Target, a YtkA-like domain-containing protein from Bacillaceae: MMIKGAETMKKQWTMMVMICALFLLGACGQQKQQNENAAPQPIEAQLTVPETAAVNEEVTFTTKVTQGEETVEDADEVQYEVWQEGKKEDSEMIEAEKDKEGNYIAKKAFTQDGIYQVQVHVTARGLHTMPKQPVTIGQPTDTTTTP

Starting design, a 73-residue minibinder: SYLYRLMERLIRRFLRKYGHSGLSSGELLKIARRIVRRAFEEIGEEFDDEMDDEFDQLFYEYYRRYKRRYRRQ

A model of the two together, with the target as the first chain:
């Protein structure tokens, strides 16, 4: 029951890394030389979240979606994902509503103090973007000792 | 890398099985996240914050491809 397979795998791994490096150097860069730089315009999401709010204060999340200079008012999906820092597995999804100005908004009151992340997921025009911003709720004690 | 390709395979399999469900992309994302985390744990791999970001980006890349293929569901 010898671990000879581990030594052979290390040699194969080293050879595979060298082969991949050669592909990266030789193949893609040369082929793209002739193409123009006209990529499709990305969508952008300007996420606005207050830096701080009180416990039980209603917070408004606002997102303006653009593509170039055009405001995108026909996004396919806009959802806010909210979680306490370090606990993304317990996140909450909140559907956005479009306001009369064409922005995508949601409202939430936080019942516990802490540092939260607010991430907007925008799917529009066959594209996706998901910027996030932190928000501090209340006055978390002992914040300097949190891992 | 091996873990990235595993992530891709699990996402594609998930979308083939559950993409028709009528759930929102956010609901599907959260379910897929749990499935992939568990698969990584079964092989002894940890799922850190960088992998969460990579997973979410990869999920939406394949979700957009899936939606284009099945536009009328």
């Amino acid at each position: 029951m010898m671990i000879k397979g581990a030594e052979t795998m290390k040699k194969q791994w080293t050879m595979m890394v060298m082969i991949c490096a050669l592909f990266l150097l030789g193949a893609c860069g040369q082929q793209k030389q002739q193409n123009e730089n006209a990529a499709p315009q990305p969508i952008e999401a300007q996420l606005t979240v207050p830096e701080t709010a009180a416990v039980n204060e209603e917070v408004t999340f606002t997102t303006k979606v653009t593509q170039g200079e055009e405001t995108v008012e026909d996004a396919d999906e806009v959802q806010y994902e909210v979680w306490q820092e370090g606990k993304k597995e317990d996140s909450e999804m909140i559907e956005a509503e479009k306001d009369k100005e064409g922005n995508y908004i949601a409202k939430k009151a936080f019942t516990q103090d802490g540092i939260y992340q607010v991430q907007v997921h925008v799917t529009a025009r066959g594209l996706h973007t998901m910027p996030k911003q932190p928000v501090t709720i209340g006055q978390p004690t002992d914040t300097t000792t949190t891992p | 890398s091996y873990l990235y390709r595993l992530m891709e395979r699990l996402i594609r399999r998930f979308l083939r099985k559950y993409g028709h469900s009528g759930l929102s992309s956010g609901e599907l994302l959260k379910i897929a996240r749990r499935i992939v985390r568990r698969a990584f744990e079964e092989i002894g791999e940890e799922f850190d914050d960088e992998m969460d970001d990579e997973f979410d980006q990869l999920f939406y890349e394949y979700y957009r491809r899936y939606k284009r293929r099945y536009r009328r569901q």

The site spans target strands carrying Glu77, Gln79, Glu81, Met93, Glu95, His121, His128 and Lys132, together with loops carrying Lys88, Glu89, Ser91, Gly126 and Met130. The binder meets it with its second and third helices and the loop preceding the second. Every substitution is in the binder, and each round is compared with the running best, initially the starting design. All structures and binding effects here are computed estimates that only experiments could confirm.

## Round 1: positions 29 and 52

If leucine 29 to glutamate and aspartate 52 to lysine are engineered into this binder, the target is predicted to find it a far looser partner. Leu29 originally grazes the target's Glu81, Met93 and His121, and Asp52 grazes its Lys88. The variant has no reliable docking position. Either substitution could bring like charges together.

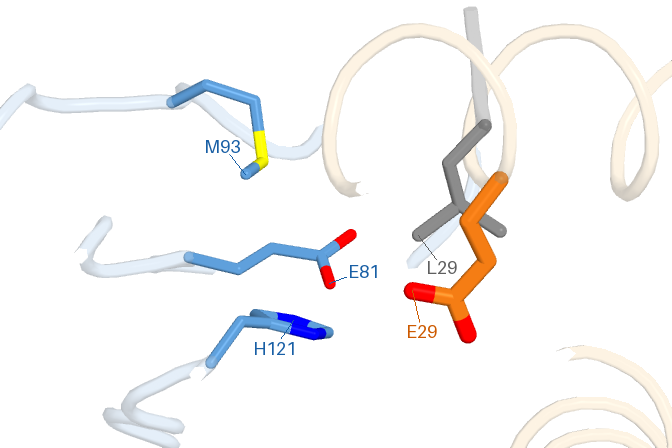
Leucine 29 to glutamate beside target Glu81, Met93 and His121, with the old side chain gray, the new one orange and target residues blue. The close-ups each come from a single predicted structure, whose polar contacts are dashed; the text follows the consensus of the predictions, so the two can differ.

## Round 2: positions 25 and 60

Should serine 25 to arginine and tyrosine 60 to lysine be adopted, the target is expected to be held far more weakly. Ser25 hydrogen-bonds to the target's Glu77 through backbone and side chain, while Tyr60 rests against its His121 and His128. No convincing complex emerges with the long, charged replacements, and their effects cannot be separated.

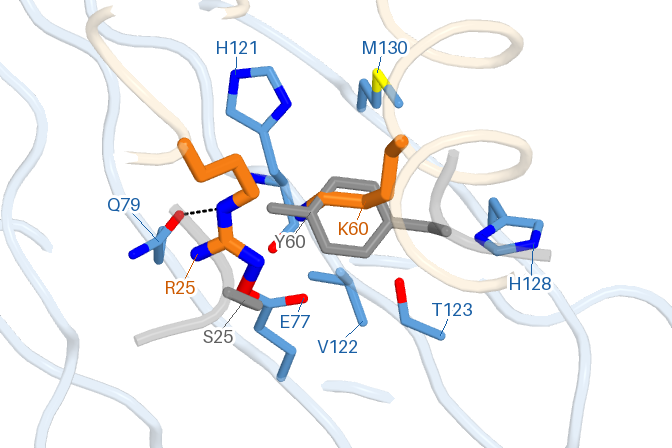
Serine 25 to arginine and tyrosine 60 to lysine, with target Glu77, Gln79, His121 and His128.

## Round 3: positions 23 and 60

The variant with leucine 23 to lysine and tyrosine 60 to aspartate is a far weaker predicted binder. Its placement is uncertain. Loop residue Leu23 has no lasting target contact to lose, so suspicion falls on the loss of the Tyr60 ring, although the pair cannot prove this.

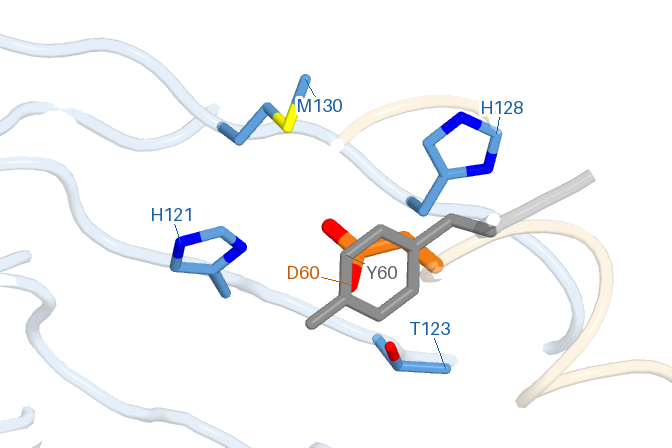
Tyrosine 60 to aspartate, with target His121, Thr123, His128 and Met130.

## Round 4: position 30

If lysine 30 to methionine is introduced, the target is predicted to find the binder an essentially unchanged partner. Lys30 hydrogen-bonds to the backbone of target Ser91 and lies against Met93. Methionine keeps only the Met93 contact, suggesting that a nonpolar side chain can do without the hydrogen bond. The substitution is not carried forward.

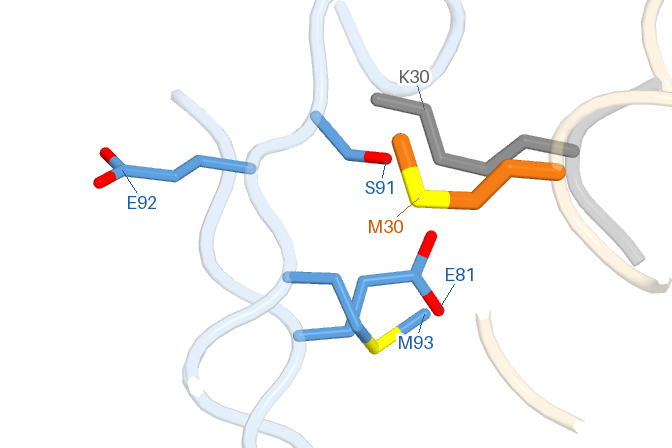
Lysine 30 to methionine, with target Glu81, Ser91, Glu92 and Met93.

## Round 5: positions 25 and 34

Should serine 25 to asparagine and arginine 34 to proline be adopted, the modelled hold on the target becomes far weaker. No dependable binding arrangement is found. Asparagine may disturb the hydrogen bonding to target Glu77. Arg34 only brushes target Glu89, but proline lacks a backbone amide hydrogen and could disrupt the second helix.

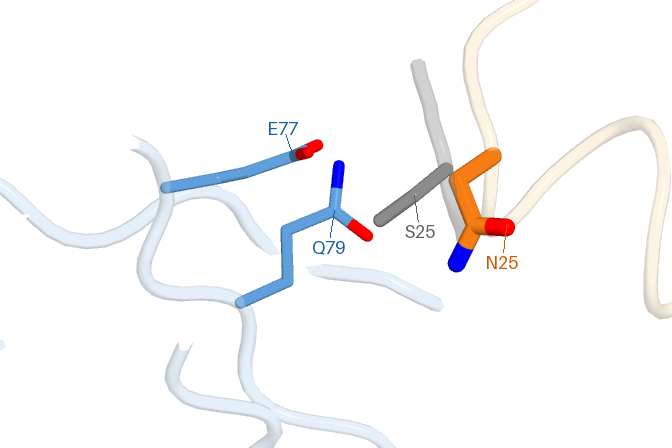
Serine 25 to asparagine, with target Glu77 and Gln79.

## Round 6: positions 33 and 60

The variant with arginine 33 to glutamate and tyrosine 60 to asparagine is computed to bind far more weakly. Arg33 forms a salt bridge with target Glu81, which glutamate would probably repel, and asparagine offers little of the packing surface of Tyr60. The variant cannot be placed reliably, and either change might be responsible.

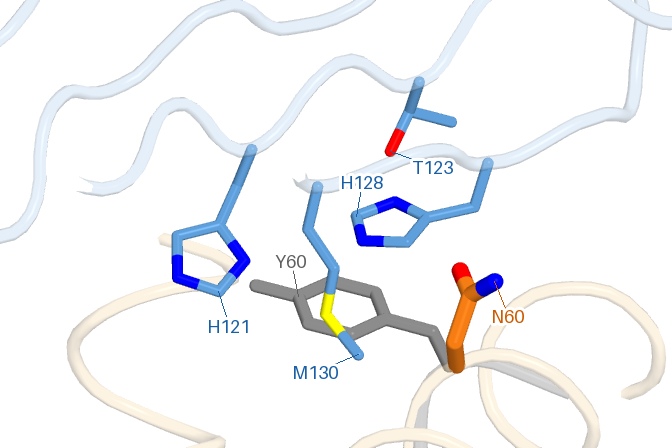
Tyrosine 60 to asparagine, overlaid on the earlier complex, with target His121, Thr123, His128 and Met130.

## Round 7: position 60

If tyrosine 60 to leucine is engineered in alone, the target is expected to find the binder a far looser partner. The packing against target His121 and His128 gives way to an ill-defined complex. Hydrophobicity alone therefore seems insufficient here: branched leucine lacks the reach and flat face of the tyrosine ring.

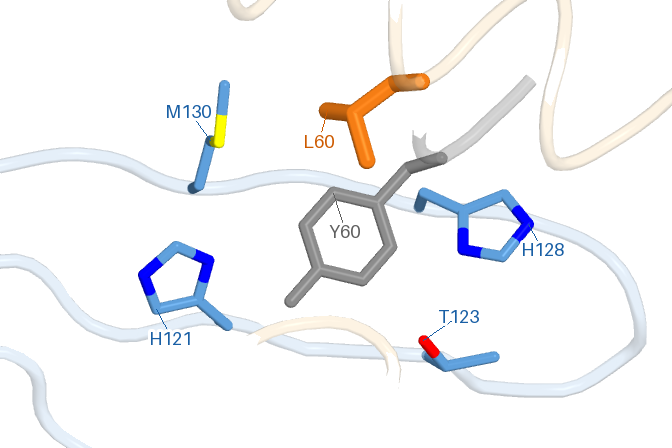
Tyrosine 60 to leucine, with target His121, Thr123, His128 and Met130.

## Round 8: position 26

Should glycine 26 to serine be adopted, the target is predicted to be held more weakly. The Gly26 backbone hydrogen-bonds to target Gln79, whereas serine touches Met93 instead. Binder Ser24 also loses its hydrogen bond to Gln79, and Ser25 its backbone bond to Glu77, although Arg37 gains contact with target Glu89. Even a small side chain apparently hinders the close approach of this helix end.

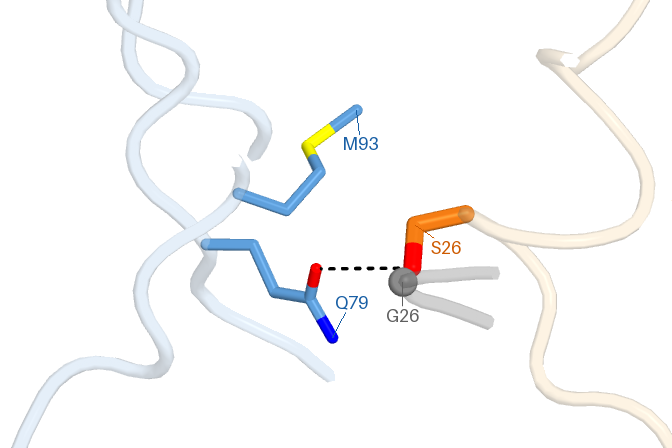
Glycine 26 to serine, with target Gln79 and Met93.

## Round 9: position 30

As a variant of the running best, lysine 30 to glutamate is a far weaker predicted binder. No trustworthy complex remains. Methionine also gives up the positive charge and the bond to target Ser91, yet is tolerated, so the likely problem is a negative charge beside Met93 on an acid-rich surface.

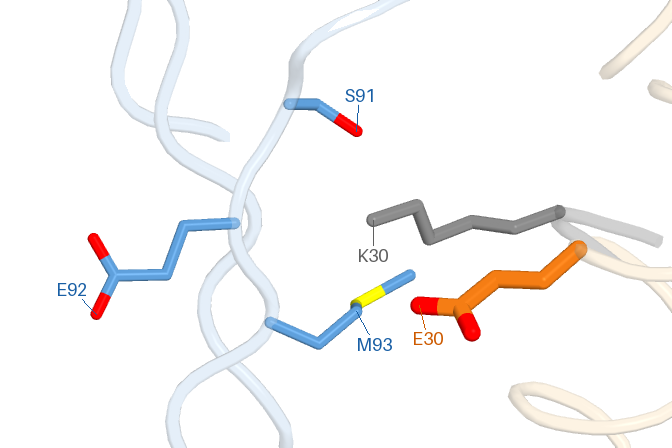
Lysine 30 to glutamate, with target Ser91, Glu92 and Met93.

## Round 10: position 33

If arginine 33 to isoleucine is introduced, the target is expected to find the binder a far looser partner. Arg33 pairs with target Glu81 and lies along Lys88, despite sharing its charge. With short, neutral isoleucine the docking becomes uncertain, which suggests that arginine's reach and salt bridge outweigh that repulsion.

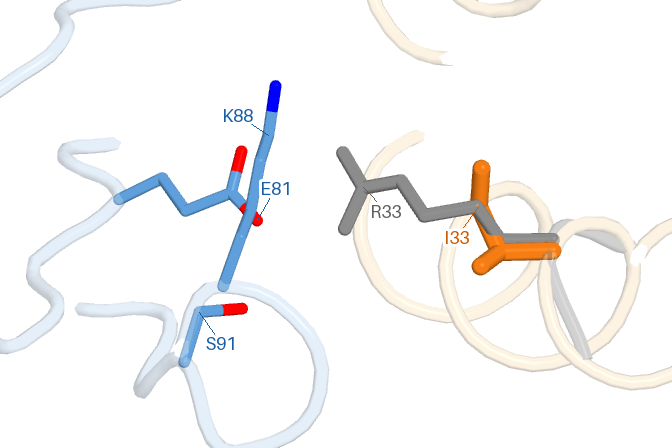
Arginine 33 to isoleucine, overlaid on the earlier complex, with target Glu81, Lys88 and Ser91.

## Round 11: positions 56 and 60

Should aspartate 56 to tryptophan and tyrosine 60 to asparagine be adopted, the computed hold becomes far weaker. Asp56 sits near the like-charged target Glu81, but pairs with Lys88 and touches Met130. Tryptophan removes the charge and adds bulk, and no credible complex results. Losing Tyr60 could suffice to explain this.

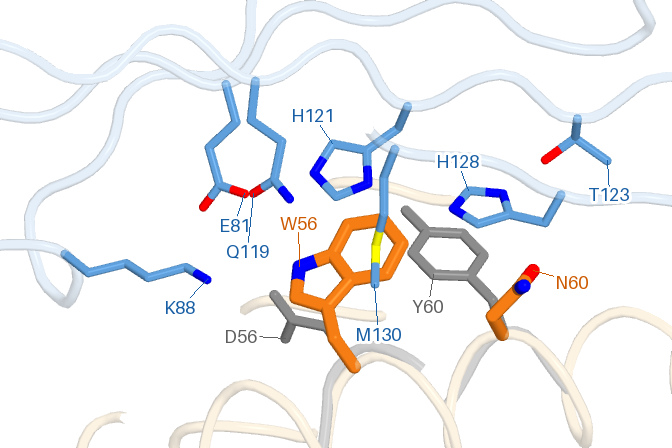
Aspartate 56 to tryptophan and tyrosine 60 to asparagine, overlaid on the earlier complex, with target Glu81, Lys88, His121, His128 and Met130.

## Round 12: position 29

As a variant of the running best, leucine 29 to phenylalanine is predicted to bind far more weakly. The ring presses on target His121, which leucine only skims. Binder Arg33 gains a hydrogen bond to Ser91 and Asp52 a salt bridge to Lys88, while Asp56 moves clear of Glu81. However, Asp53 loses its salt bridge to target Lys132, and Gln57 leaves Met130. The added bulk may displace the third helix.

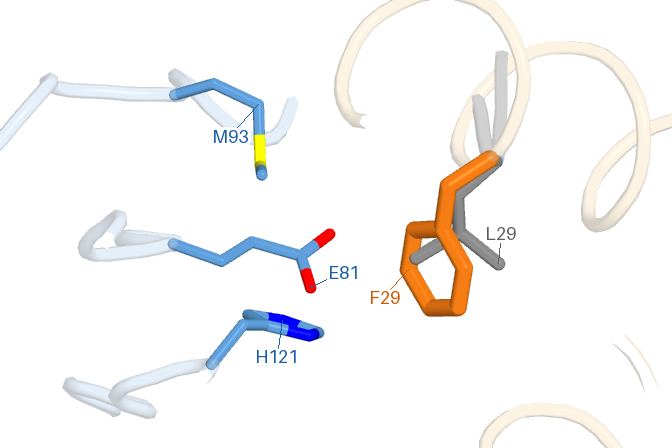
Leucine 29 to phenylalanine, with target Glu81, Met93 and His121.

## Round 13: positions 24 and 30

If serine 24 to arginine and lysine 30 to leucine are engineered in, the target is predicted to find the binder a tighter partner. Arg24 trades serine's hydrogen bond with target Gln79 for packing against Glu77 and a salt bridge to Glu95. Leu30 gives up the Ser91 bond but keeps contact with Met93. Both suit their surroundings chemically, though neither is tested alone. This pair becomes the running best.

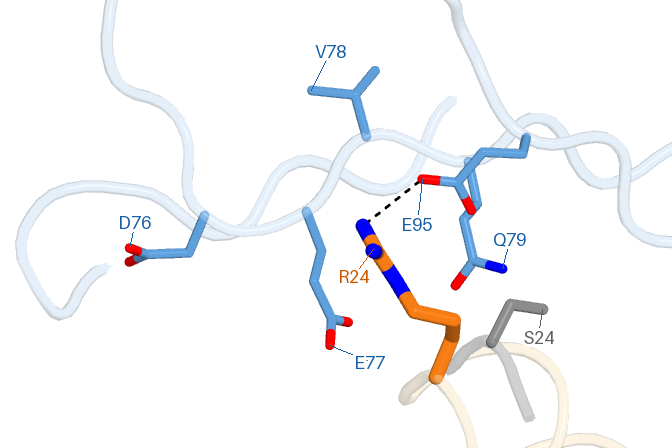
Serine 24 to arginine, with target Asp76, Glu77, Gln79 and Glu95.

## Round 14: position 64

Should arginine 64 to isoleucine be adopted, the target is expected to be held more tightly. Arg64 hydrogen-bonds to the backbone of target Gly126 and touches Leu127. Isoleucine forgoes that bond and nestles against Gly126, Leu127 and His128, so compact nonpolar packing appears to serve this patch better. The substitution joins the running best.

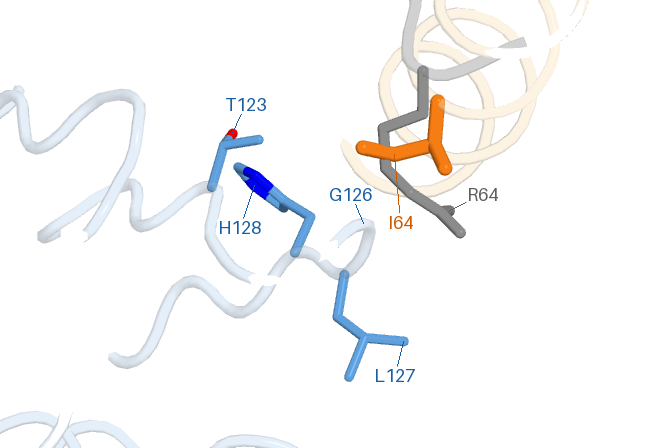
Arginine 64 to isoleucine, with target Thr123, Gly126, Leu127 and His128.

## Round 15: positions 25 and 26

The variant with serine 25 to lysine and glycine 26 to lysine is a far weaker predicted binder. It has no well-defined position on the target. Positive charge might seem suited to this acidic region, but long side chains probably obstruct the close hydrogen bonding to target Glu77 and Gln79.

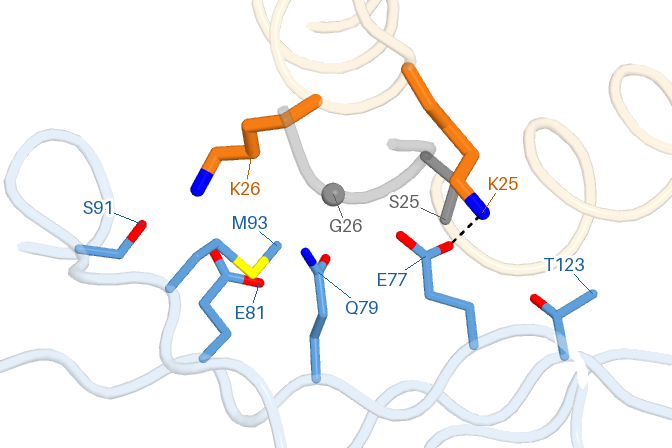
Serine 25 to lysine and glycine 26 to lysine, with target Glu77, Gln79, Glu81 and Met93.

## Round 16: positions 29 and 60

If leucine 29 to threonine and tyrosine 60 to histidine are introduced, the target is expected to find the binder a far looser partner. Thr29 makes no persistent contact. His60 touches and hydrogen-bonds to target His128 but lacks tyrosine's contact with His121, and binder Ile64 loses His128. Together, the smaller side chains seem to leave this patch underfilled.

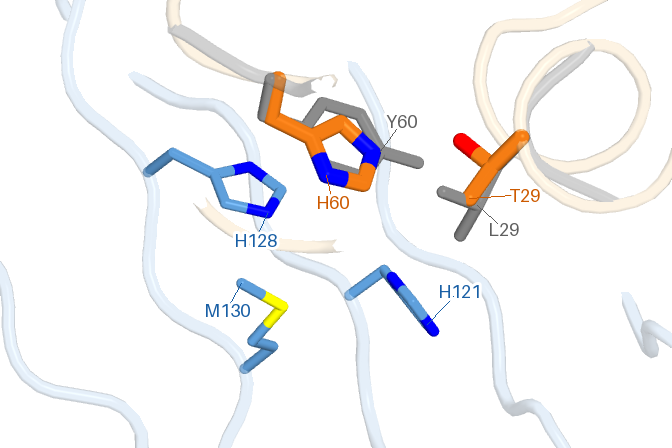
Leucine 29 to threonine and tyrosine 60 to histidine, with the earlier binder overlaid on the new complex near target His121, His128 and Met130.

## Round 17: positions 29 and 37

Should leucine 29 to phenylalanine and arginine 37 to lysine be adopted, the modelled hold becomes far weaker. Phe29 contacts target Met93 and His121, and Lys37 keeps the salt bridge to Glu89 that Arg37 makes in the running best. Binder Arg33 and Asp52 again gain bonds to Ser91 and Lys88. These contacts do not explain the decline, but round 12 points toward phenylalanine.

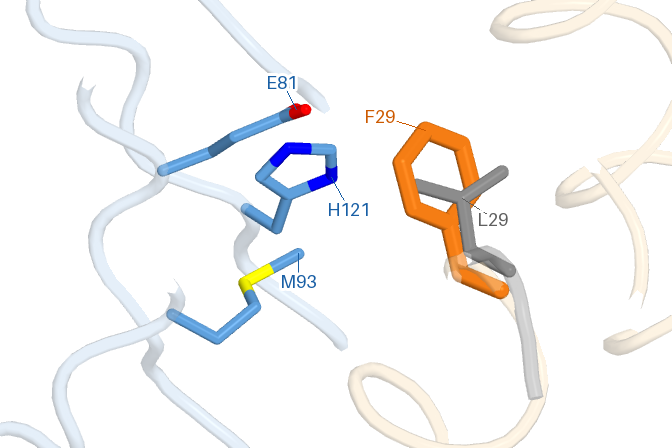
Leucine 29 to phenylalanine, with target Glu81, Met93 and His121.

## Round 18: position 30

As a variant of the running best, leucine 30 to aspartate is computed to bind more weakly. Packing against target Met93 disappears, binder Arg33 no longer lies along Lys88, and Arg37 loses its salt bridge to Glu89. As with glutamate, an acid seems poorly suited to this position.

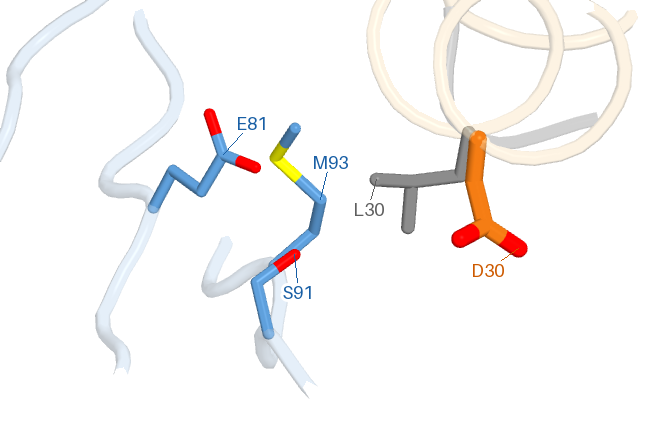
Leucine 30 to aspartate, with target Glu81, Ser91 and Met93.

## The design and its target

The overall best is the round 14 design: SYLYRLMERLIRRFLRKYGHSGLRSGELLLIARRIVRRAFEEIGEEFDDEMDDEFDQLFYEYYIRYKRRYRRQ

It carries serine 24 to arginine, lysine 30 to leucine and arginine 64 to isoleucine. Its interface is modelled with confidence, and it is predicted to bind far better than the starting design.

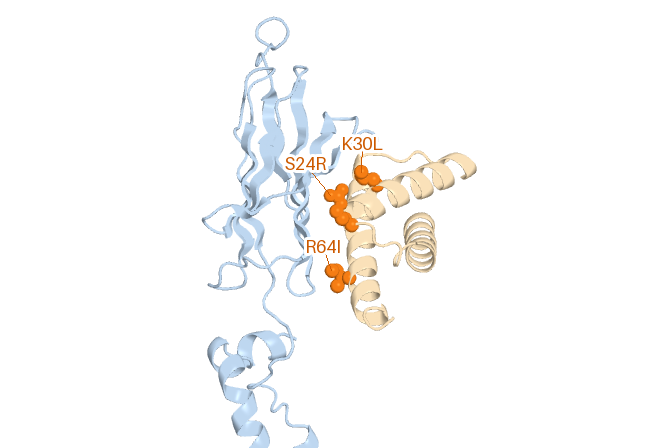
The final complex, with the target pale blue, the binder pale orange and the substituted side chains as orange spheres.

The predictions favor small residues at the start of the second helix, where Ser25 and Gly26 hydrogen-bond to target Glu77 and Gln79. They favor Tyr60 against the target's His121 and His128, with nonpolar Ile64 covering Gly126 through His128, and Arg33 reaching to Glu81. Arg24 toward target Glu95 and Leu30 against Met93 are favored as a pair. The interface also includes Arg37 paired with target Glu89, and Asp53 and Asp56 facing its Lys88, with Asp53 also reaching Lys132, although none of these is tested alone.

The predictions argue against a side chain at binder position 26, an acid at 30, removing Arg33 or Tyr60, and enlarging Leu29 to phenylalanine. Replacements of Ser25 also fare poorly, though only in combinations. Overall, they favor a close backbone fit at target Glu77 and Gln79, well-sized packing groups over Met93 and the histidines, and complementary charges around them.